The target is a DUF3969 domain-containing protein from Psychrobacter.

Target sequence: MNSNDMIVSTFLIGIIRLLRLGEISIDQAHFLIFCPGALSRIEENNDLKGLAPIITQALELEDILSILGIEKYQQELTQLEQILVKRLTFDGHEFL

Starting nanobody (the binder), numbered sequentially along its chain: QVQLQESGGGLVAAGGSLRLSCAASGNILSTYTMGWYRQAPGKERELVASILLSGFTYYADSVKGRFTISRDNAKNTVYLAMASLKPEDTAVYYCAAAPPGRGLRRLFQRERADYWGQGTQVTVSS

In silico complex, binder last:
């Protein structure tokens, strides 16, 4: 994992935690990073394109919240956070 | 350029089972919410099941516990396993795909899906 991937992965963990805590809304997260424009930029960047599946899944968060409900939304947030933390932990065990 | 092709429909006795397949061209299953719709004679097309990239599934109340949606990204194929079929399940079944961002809303809340298959007939005899 390269340093740019680590920086963005850490940023995404922060966004997910703020969502889990209710400190930002899903609309704010979409404005920041969970949008088609950001996904396109990530897909075009060789250092970051490994994050594209995670961002793509995060685009589902509004549907999950509004249609499937708060319990499934919190479950998805937890799963996305676990995926991101595992990326950082597996490549560098001493970090976590 | 994306094409969806359904197969696996046919005539089946009540209580029987069928598995529908939706083969997709391109790399659509890695980025799209996939769903199955059905349209019975004289009725509006309705969402039957959908599967999100996260793995969450949605089922219409009329099919919960009897139908299972799944996908195989290596084969670029979505499946609908239908069990305990009833005559009221008789319909043309369509595979559909909605893009990232509000994909389930597009499929569920009458927003148009971007891609549709041609449909496959399922007929359940009493």
């Amino acid at each position: 994992m390269n340093s740019n991937d680590m920086i963005v992965s850490t940023f995404l963990i922060g966004i997910i935690r703020l969502l889990r805590l209710g400190e930002i809304s899903i609309d704010q997260a979409h404005f920041l990073i969970f949008c088609p424009g950001a996904l396109s930029r990530i897909e075009e960047n060789n250092d970051l394109k490994g994050l594209a599946p995670i961002i793509t899944q995060a685009l589902e968060l509004e549907d999950i919240l509004s249609i499937l409900g708060i319990e499934k939304y919190q479950q998805e947030l937890t799963q996305l956070e676990q995926i991101l933390v595992k990326r950082l932990t597996f490549d560098g065990h001493e970090f976590l | 350029q994306v094409q969806l092709q359904e197969s696996g429909g046919g005539l089946v006795a009540a209580g029987g089972s069928l598995r529908l397949s939706c083969a997709a061209s391109g790399n659509i299953l890695s980025t799209y919410t996939m769903g199955w719709y059905r349209q019975a004679p004289g009725k509006e097309r309705e969402l039957v099941a959908s599967i999100l990239l996260s793995g969450f599934t949605y089922y219409a109340d009329s099919v919960k516990g009897r139908f299972t949606i799944s996908r195989d990204n290596a084969k670029n194929t979505v499946y609908l396993a239908m069990a305990s079929l009833k005559p009221e399940d008789t319909a043309v079944y369509y595979c559909a795909a909605a893009p990232p961002g509000r994909g389930l809303r597009r499929l569920f809340q009458r927003e148009r899906a971007d891609y549709w298959g041609q449909g496959t007939q399922v007929t359940v005899s009493s």

All structures and outcomes here come from computational prediction, and none has been measured.

## Mutant 1

Problem: In the binder's CDR3 loop, Leu104 packs against target Asp63, Ile67 and Leu68, with a backbone hydrogen bond to Asp63. What does Leu104 to Phe do?

Solution: The mutant is expected to be a weaker binder. It has no reliable modelled pose, so contacts cannot explain why. The starting design remains the parent sequence, the best so far.

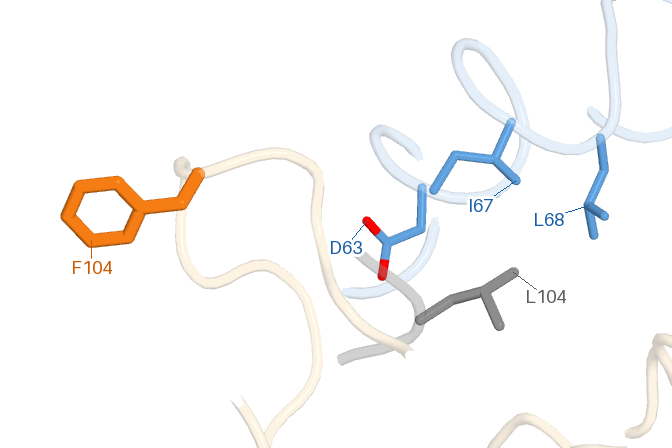
Leu104 to Phe beside target Asp63, Ile67 and Leu68, with the old side chain gray, the new one orange and the target's residues blue. The close-ups each come from a single predicted structure, whose polar contacts are dashed; the text counts only contacts that most of the models share.

## Mutant 2

Problem: Binder Arg102 forms a salt bridge with target Glu62, while binder Phe108 makes no lasting contact. What follows from Arg102 to Lys, Leu104 to Tyr and Phe108 to Tyr?

Solution: A much weaker binder is expected. No convincing complex emerges, and the three changes cannot be judged separately.

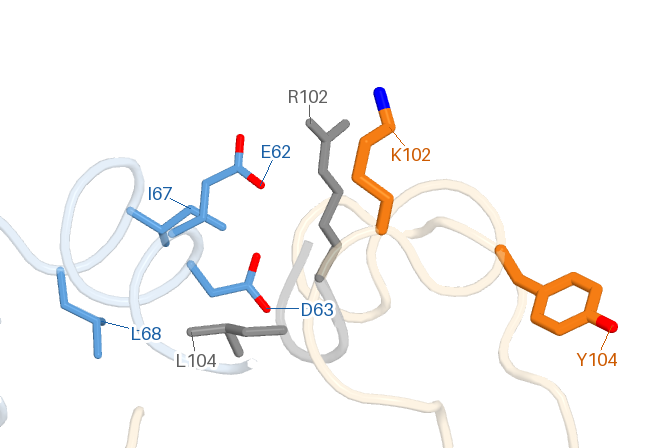
Arg102 to Lys and Leu104 to Tyr near target Glu62, Asp63 and Ile67.

## Mutant 3

Problem: Tyr58, in the binder's CDR2 loop, shares target Leu68 with binder Leu104. How does Tyr58 to Gly fare alongside Leu104 to Phe?

Solution: This pair is expected to bind much more weakly, and its placement is uncertain. Glycine probably gives up the tyrosine's packing.

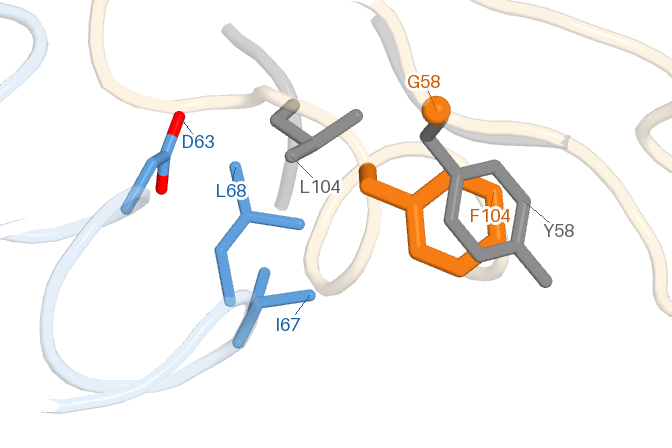
Tyr58 to Gly and Leu104 to Phe near target Ile67 and Leu68.

## Mutant 4

Problem: Binder Leu53 rests on target Thr56 and Glu60, and both it and binder Ser54 hydrogen-bond to Glu60. What about Leu53 to Ala with Ser54 to Arg?

Solution: The expectation is a much weaker binder, without a dependable pose. Alanine may leave too little packing surface, but neither change is isolated.

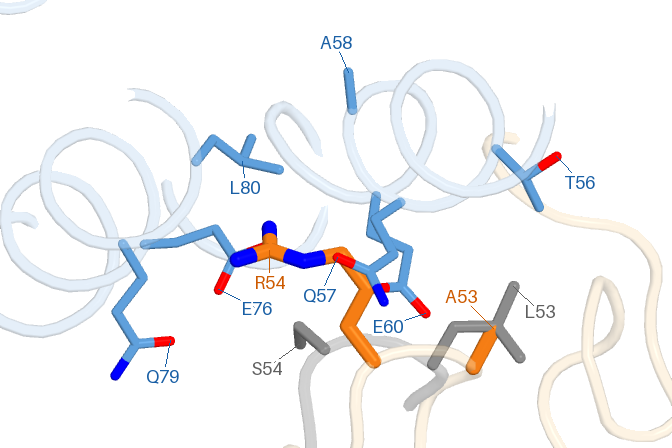
Leu53 to Ala and Ser54 to Arg near target Thr56, Glu60 and Glu76.

## Mutant 5

Problem: Binder Leu52 lies against target Glu60 and Ile64, and binder Gly101 grazes target Leu59. What happens with Leu52 to Lys, Gly101 to Lys and Leu104 to Asp?

Solution: Predicted binding is much weaker, with no settled pose. Charges replace two packing leucines, and the new aspartate may repel target Asp63.

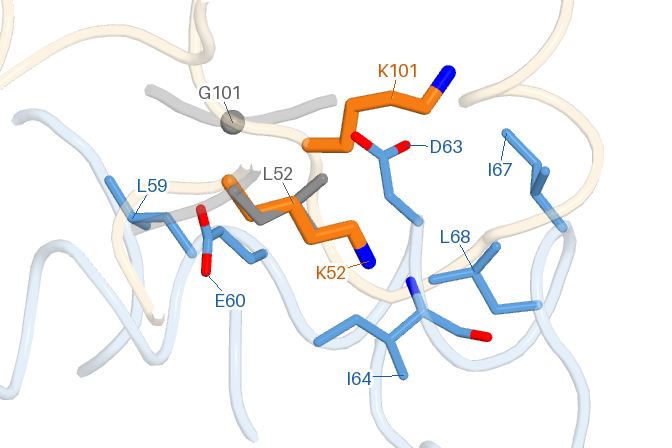
Leu52 to Lys and Gly101 to Lys near target Leu59, Glu60 and Ile64.

## Mutant 6

Problem: Binder Pro100 packs against target Leu59, which Gly101 only brushes, and Phe108 has no steady partner. How do Pro100 to Ile, Gly101 to Thr and Phe108 to Arg perform together?

Solution: This mutant is expected to be a stronger binder and becomes the parent sequence. Ile100 covers target Thr56, Leu59 and Glu60, Thr101 brushes target Pro36 and Leu59, and Arg108 meets target Ile67. Binder Arg105 gains a salt bridge to target Glu62, while binder Leu53 stops packing on Glu60. Broader packing may help, though no single change can take the credit.

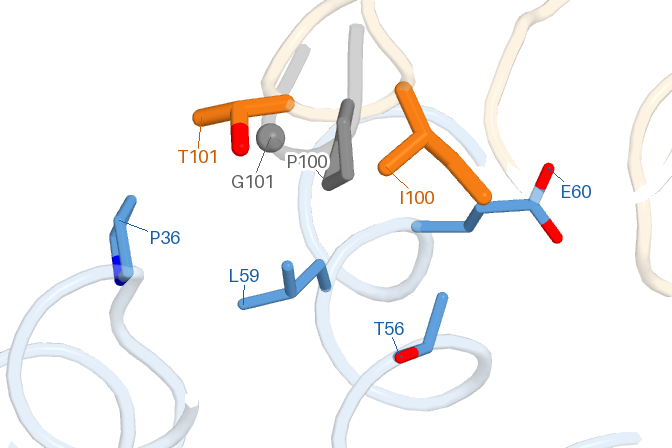
Pro100 to Ile and Gly101 to Thr beside target Pro36, Thr56, Leu59 and Glu60.

## Mutant 7

Problem: Binder Leu52 contacts target Glu60 and Ile64, and the backbone of binder Gly103 bonds to target Asp63. What comes of Leu52 to Lys with Gly103 to Asn?

Solution: A much weaker binder is predicted, with no trustworthy pose. Either a buried charge or a crowded loop could be responsible.

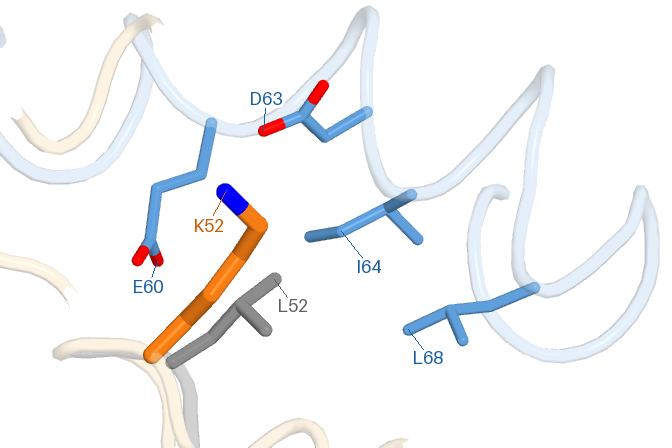
Leu52 to Lys near target Glu60, Asp63 and Ile64.

## Mutant 8

Problem: Binder Leu53 now touches target Thr56 and Gln57, while Leu104 still meets target Asp63, Ile67 and Leu68. What do Leu53 to Val and Leu104 to Phe do?

Solution: Together they are expected to give a stronger binder, the new parent sequence. Val53 keeps target Thr56 and its backbone bond to Glu60, while Phe104 trades target Leu68 for Ser66. Binder Leu52 shifts from target Ile64 to Asp63 and Ile67, and binder Arg102 gains a salt bridge to target Asp27. Since Phe104 alone was unfavorable in mutant 1, its effect seems to depend on the surrounding sequence.

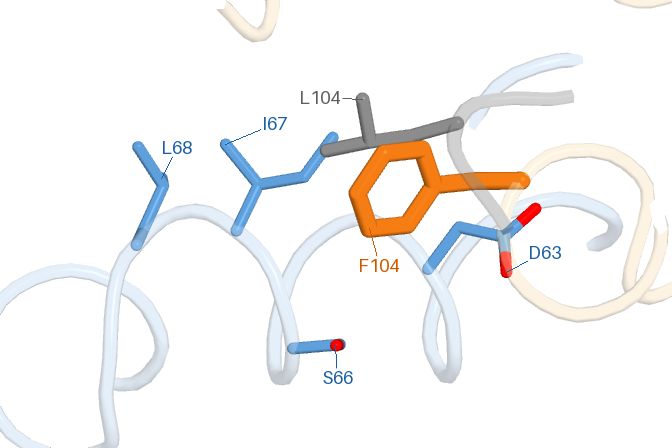
Leu104 to Phe beside target Asp63, Ser66, Ile67 and Leu68.

## Mutant 9

Problem: Binder Phe56 packs against target Gln57, Ile64, Leu68 and Glu76. Binder Gly103 bonds to target Asp63, and binder Arg108 to target Ser66. What about Phe56 to His, Gly103 to Ser and Arg108 to Lys?

Solution: Much weaker binding is expected, and the pose is unresolved. Polar histidine may suit the nonpolar patch poorly, though the other changes could matter as much.

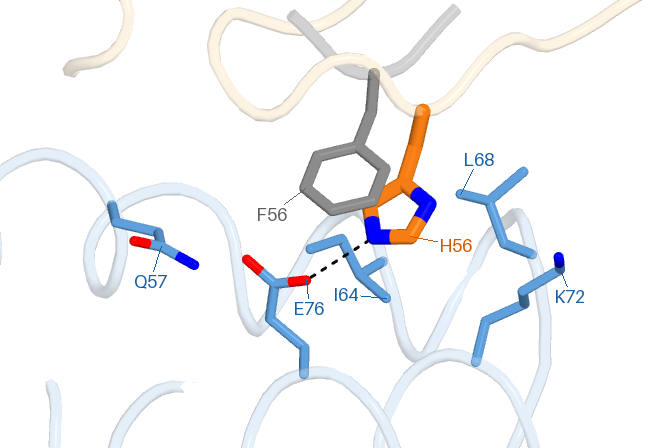
Phe56 to His near target Ile64, Leu68 and Glu76.

## Mutant 10

Problem: Binder Ser54 touches target Gln57 and bonds to Glu60, while binder Gly103 and Phe104 both bond to target Asp63. What results from Ser54 to Lys, Gly103 to Ala and Phe104 to Arg?

Solution: The mutant is expected to be a much weaker binder and finds no clear pose. Positive charge near target acids may not make up for a disturbed CDR3.

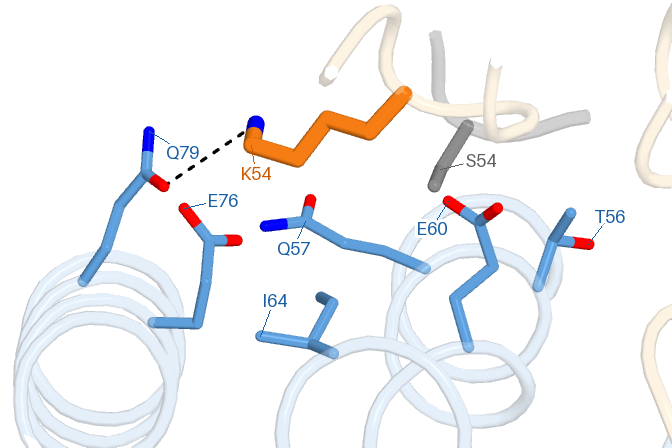
Ser54 to Lys near target Gln57, Glu60 and Glu76.

## Mutant 11

Problem: Binder Val53 packs on target Thr56 and makes a backbone bond to Glu60. How does Val53 to Phe compare?

Solution: It is expected to be a weaker binder. Phe53 keeps both contacts, so the ring adds bulk without new partners. Binder Ile100 loses target Thr56, while binder Thr101 and Arg102 gain packing on target Pro36 and His30, respectively. These shifts do not clearly explain the result.

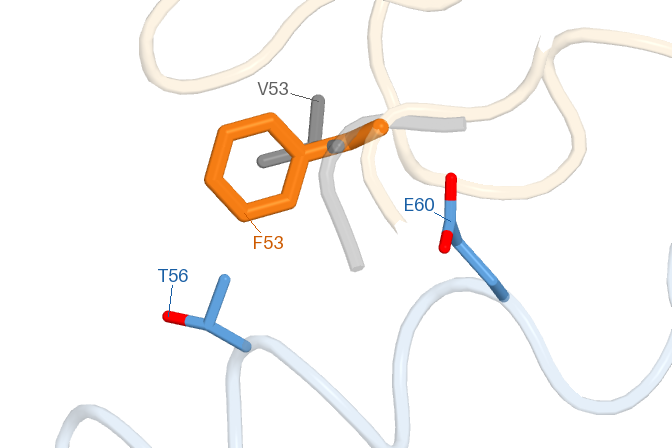
Val53 to Phe beside target Thr56 and Glu60.

## Mutant 12

Problem: Binder Leu52 sits against target Glu60, Asp63 and Ile67, and binder Thr57 just reaches Ile67. What is the effect of Leu52 to Lys with Thr57 to Leu?

Solution: The prediction is a much weaker binder with no credible pose. Every mutant carrying Lys52 has fared this way, suggesting a need for nonpolar packing despite the nearby acids, although lysine never appears alone.

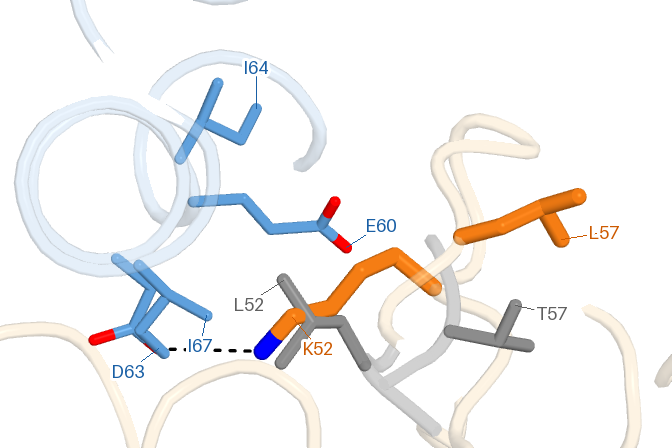
Leu52 to Lys and Thr57 to Leu near target Glu60, Asp63 and Ile67.

## Mutant 13

Problem: Binder Leu52 reaches target Ile67, binder Ile100 covers target Thr56, Leu59 and Glu60, and binder Arg102 pairs with target Asp27 and Glu62. What about Leu52 to Ile, Ile100 to Phe and Arg102 to Phe?

Solution: These changes are expected to make a much weaker binder. Ile52 loses target Ile67, and Phe100 loses target Thr56. Phe102 packs against target His30 and Glu62 but cannot form salt bridges, a plausible cost. Binder Arg105 also loses its backbone bond to target Asp63.

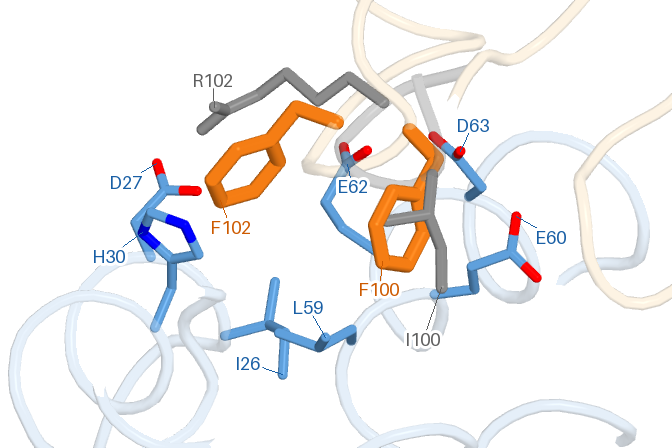
Arg102 to Phe and Ile100 to Phe near target Asp27, His30, Leu59 and Glu62.

## Mutant 14

Problem: Binder Arg102 bridges target Asp27 and Glu62. What does Arg102 to Lys do alone?

Solution: Predicted binding is about the same, and the parent sequence stays. Lys102 keeps the salt bridge to target Glu62 but not Asp27, suggesting that the second bridge is dispensable.

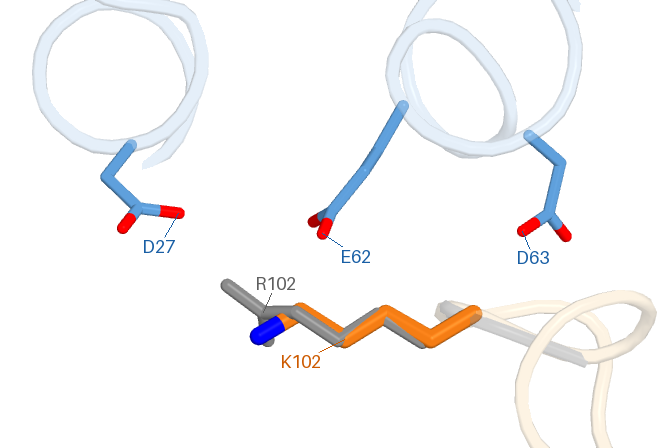
Arg102 to Lys beside target Asp27 and Glu62.

## Mutant 15

Problem: Binder Gly103 bonds to target Asp63 through its backbone. What does Gly103 to Asn do alone?

Solution: This one change is expected to give a much weaker binder, with no reliable pose. The loop may need glycine's small size or backbone freedom, which also fits the mutants carrying serine or alanine here.

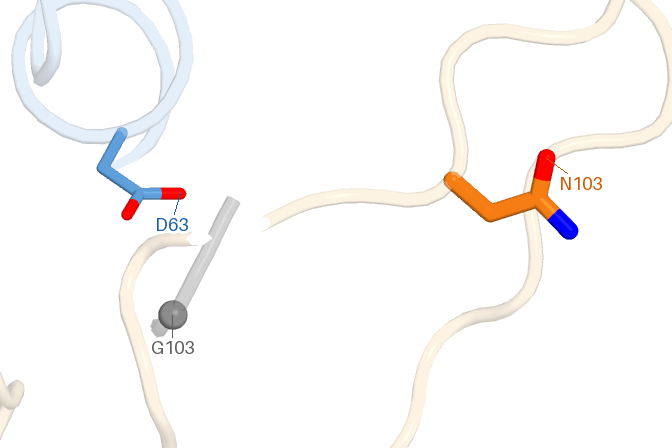
Gly103 to Asn near target Asp63.

## Mutant 16

Problem: Binder Ile100 contacts target Thr56, Leu59 and Glu60, and binder Phe104 contacts target Asp63, Ser66 and Ile67. How do Ile100 to Leu and Phe104 to Leu fare?

Solution: A weaker binder is expected. Leu100 keeps the same partners, while Leu104 swaps target Ser66 for Leu68. Binder Leu52 loses target Asp63 and Ile67, hinting that Phe104 supports its packing, though the two changes are not separated.

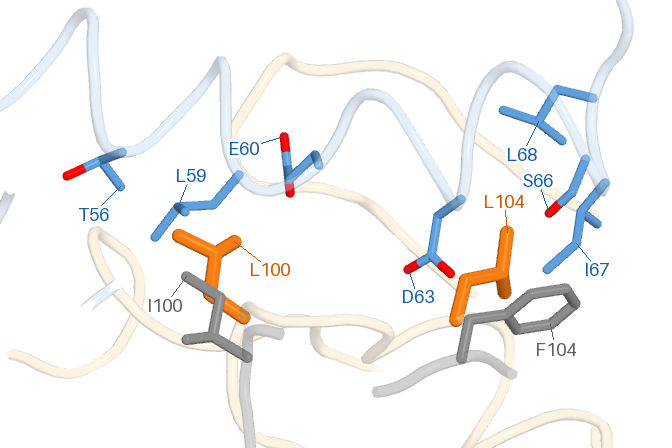
Ile100 to Leu and Phe104 to Leu near target Leu59, Ser66, Ile67 and Leu68.

## Mutant 17

Problem: Binder Ser54 touches target Gln57 and bonds to Glu60 through both backbone and side chain. What does Ser54 to Arg do alone?

Solution: The mutant is expected to be a stronger binder and becomes the parent sequence. Arg54 keeps the Gln57 contact and backbone bond, and trades the side-chain bond for a salt bridge to target Glu76. That longer, charged reach is the likely benefit. Mutant 4's outcome may therefore reflect Ala53 or the earlier parent sequence.

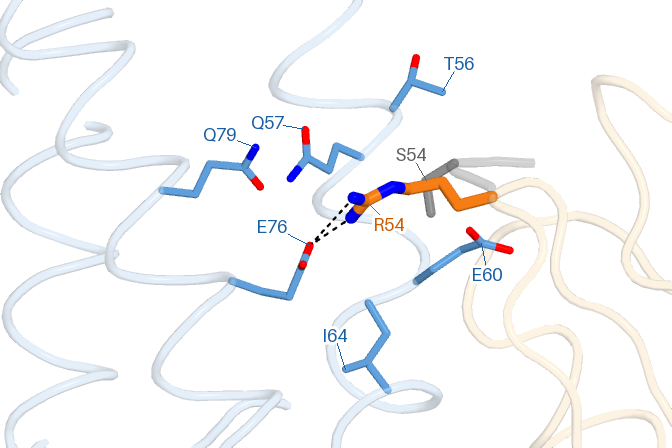
Ser54 to Arg beside target Gln57, Glu60 and Glu76.

## What the predictions favor

The best design overall is mutant 17, expected to be a much stronger binder than the start. It carries Val53, Arg54, Ile100, Thr101, Phe104 and Arg108.

Final sequence: QVQLQESGGGLVAAGGSLRLSCAASGNILSTYTMGWYRQAPGKERELVASILVRGFTYYADSVKGRFTISRDNAKNTVYLAMASLKPEDTAVYYCAAAPITRGFRRLRQRERADYWGQGTQVTVSS

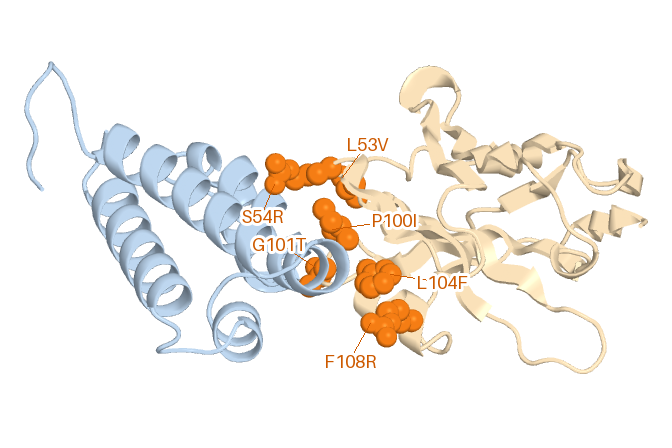
The whole final complex, with the target pale blue, the binder pale orange and side chains that differ from the start as orange spheres.

The target presents a largely helical surface of mixed acidic and nonpolar residues. The predictions favor backbone hydrogen bonds from binder positions 53 and 54 to target Glu60, and from 103 through 105 to target Asp63, with glycine kept at 103.

They favor nonpolar packing by binder Leu52, Phe56, Tyr58 and Phe104 around target Ile64, Ile67 and Leu68, and by binder Ile100 on target Leu59. Positive side chains suit positions that reach acids: binder Arg54 toward target Glu76, arginine or lysine at 102 toward Glu62, and binder Arg105 toward Asp27 and Glu62.

The clearest changes to avoid are asparagine at binder position 103 and phenylalanine at 53. Combined changes also argue, less directly, against charges at 52 or 104 and against removing the positive charge at 102.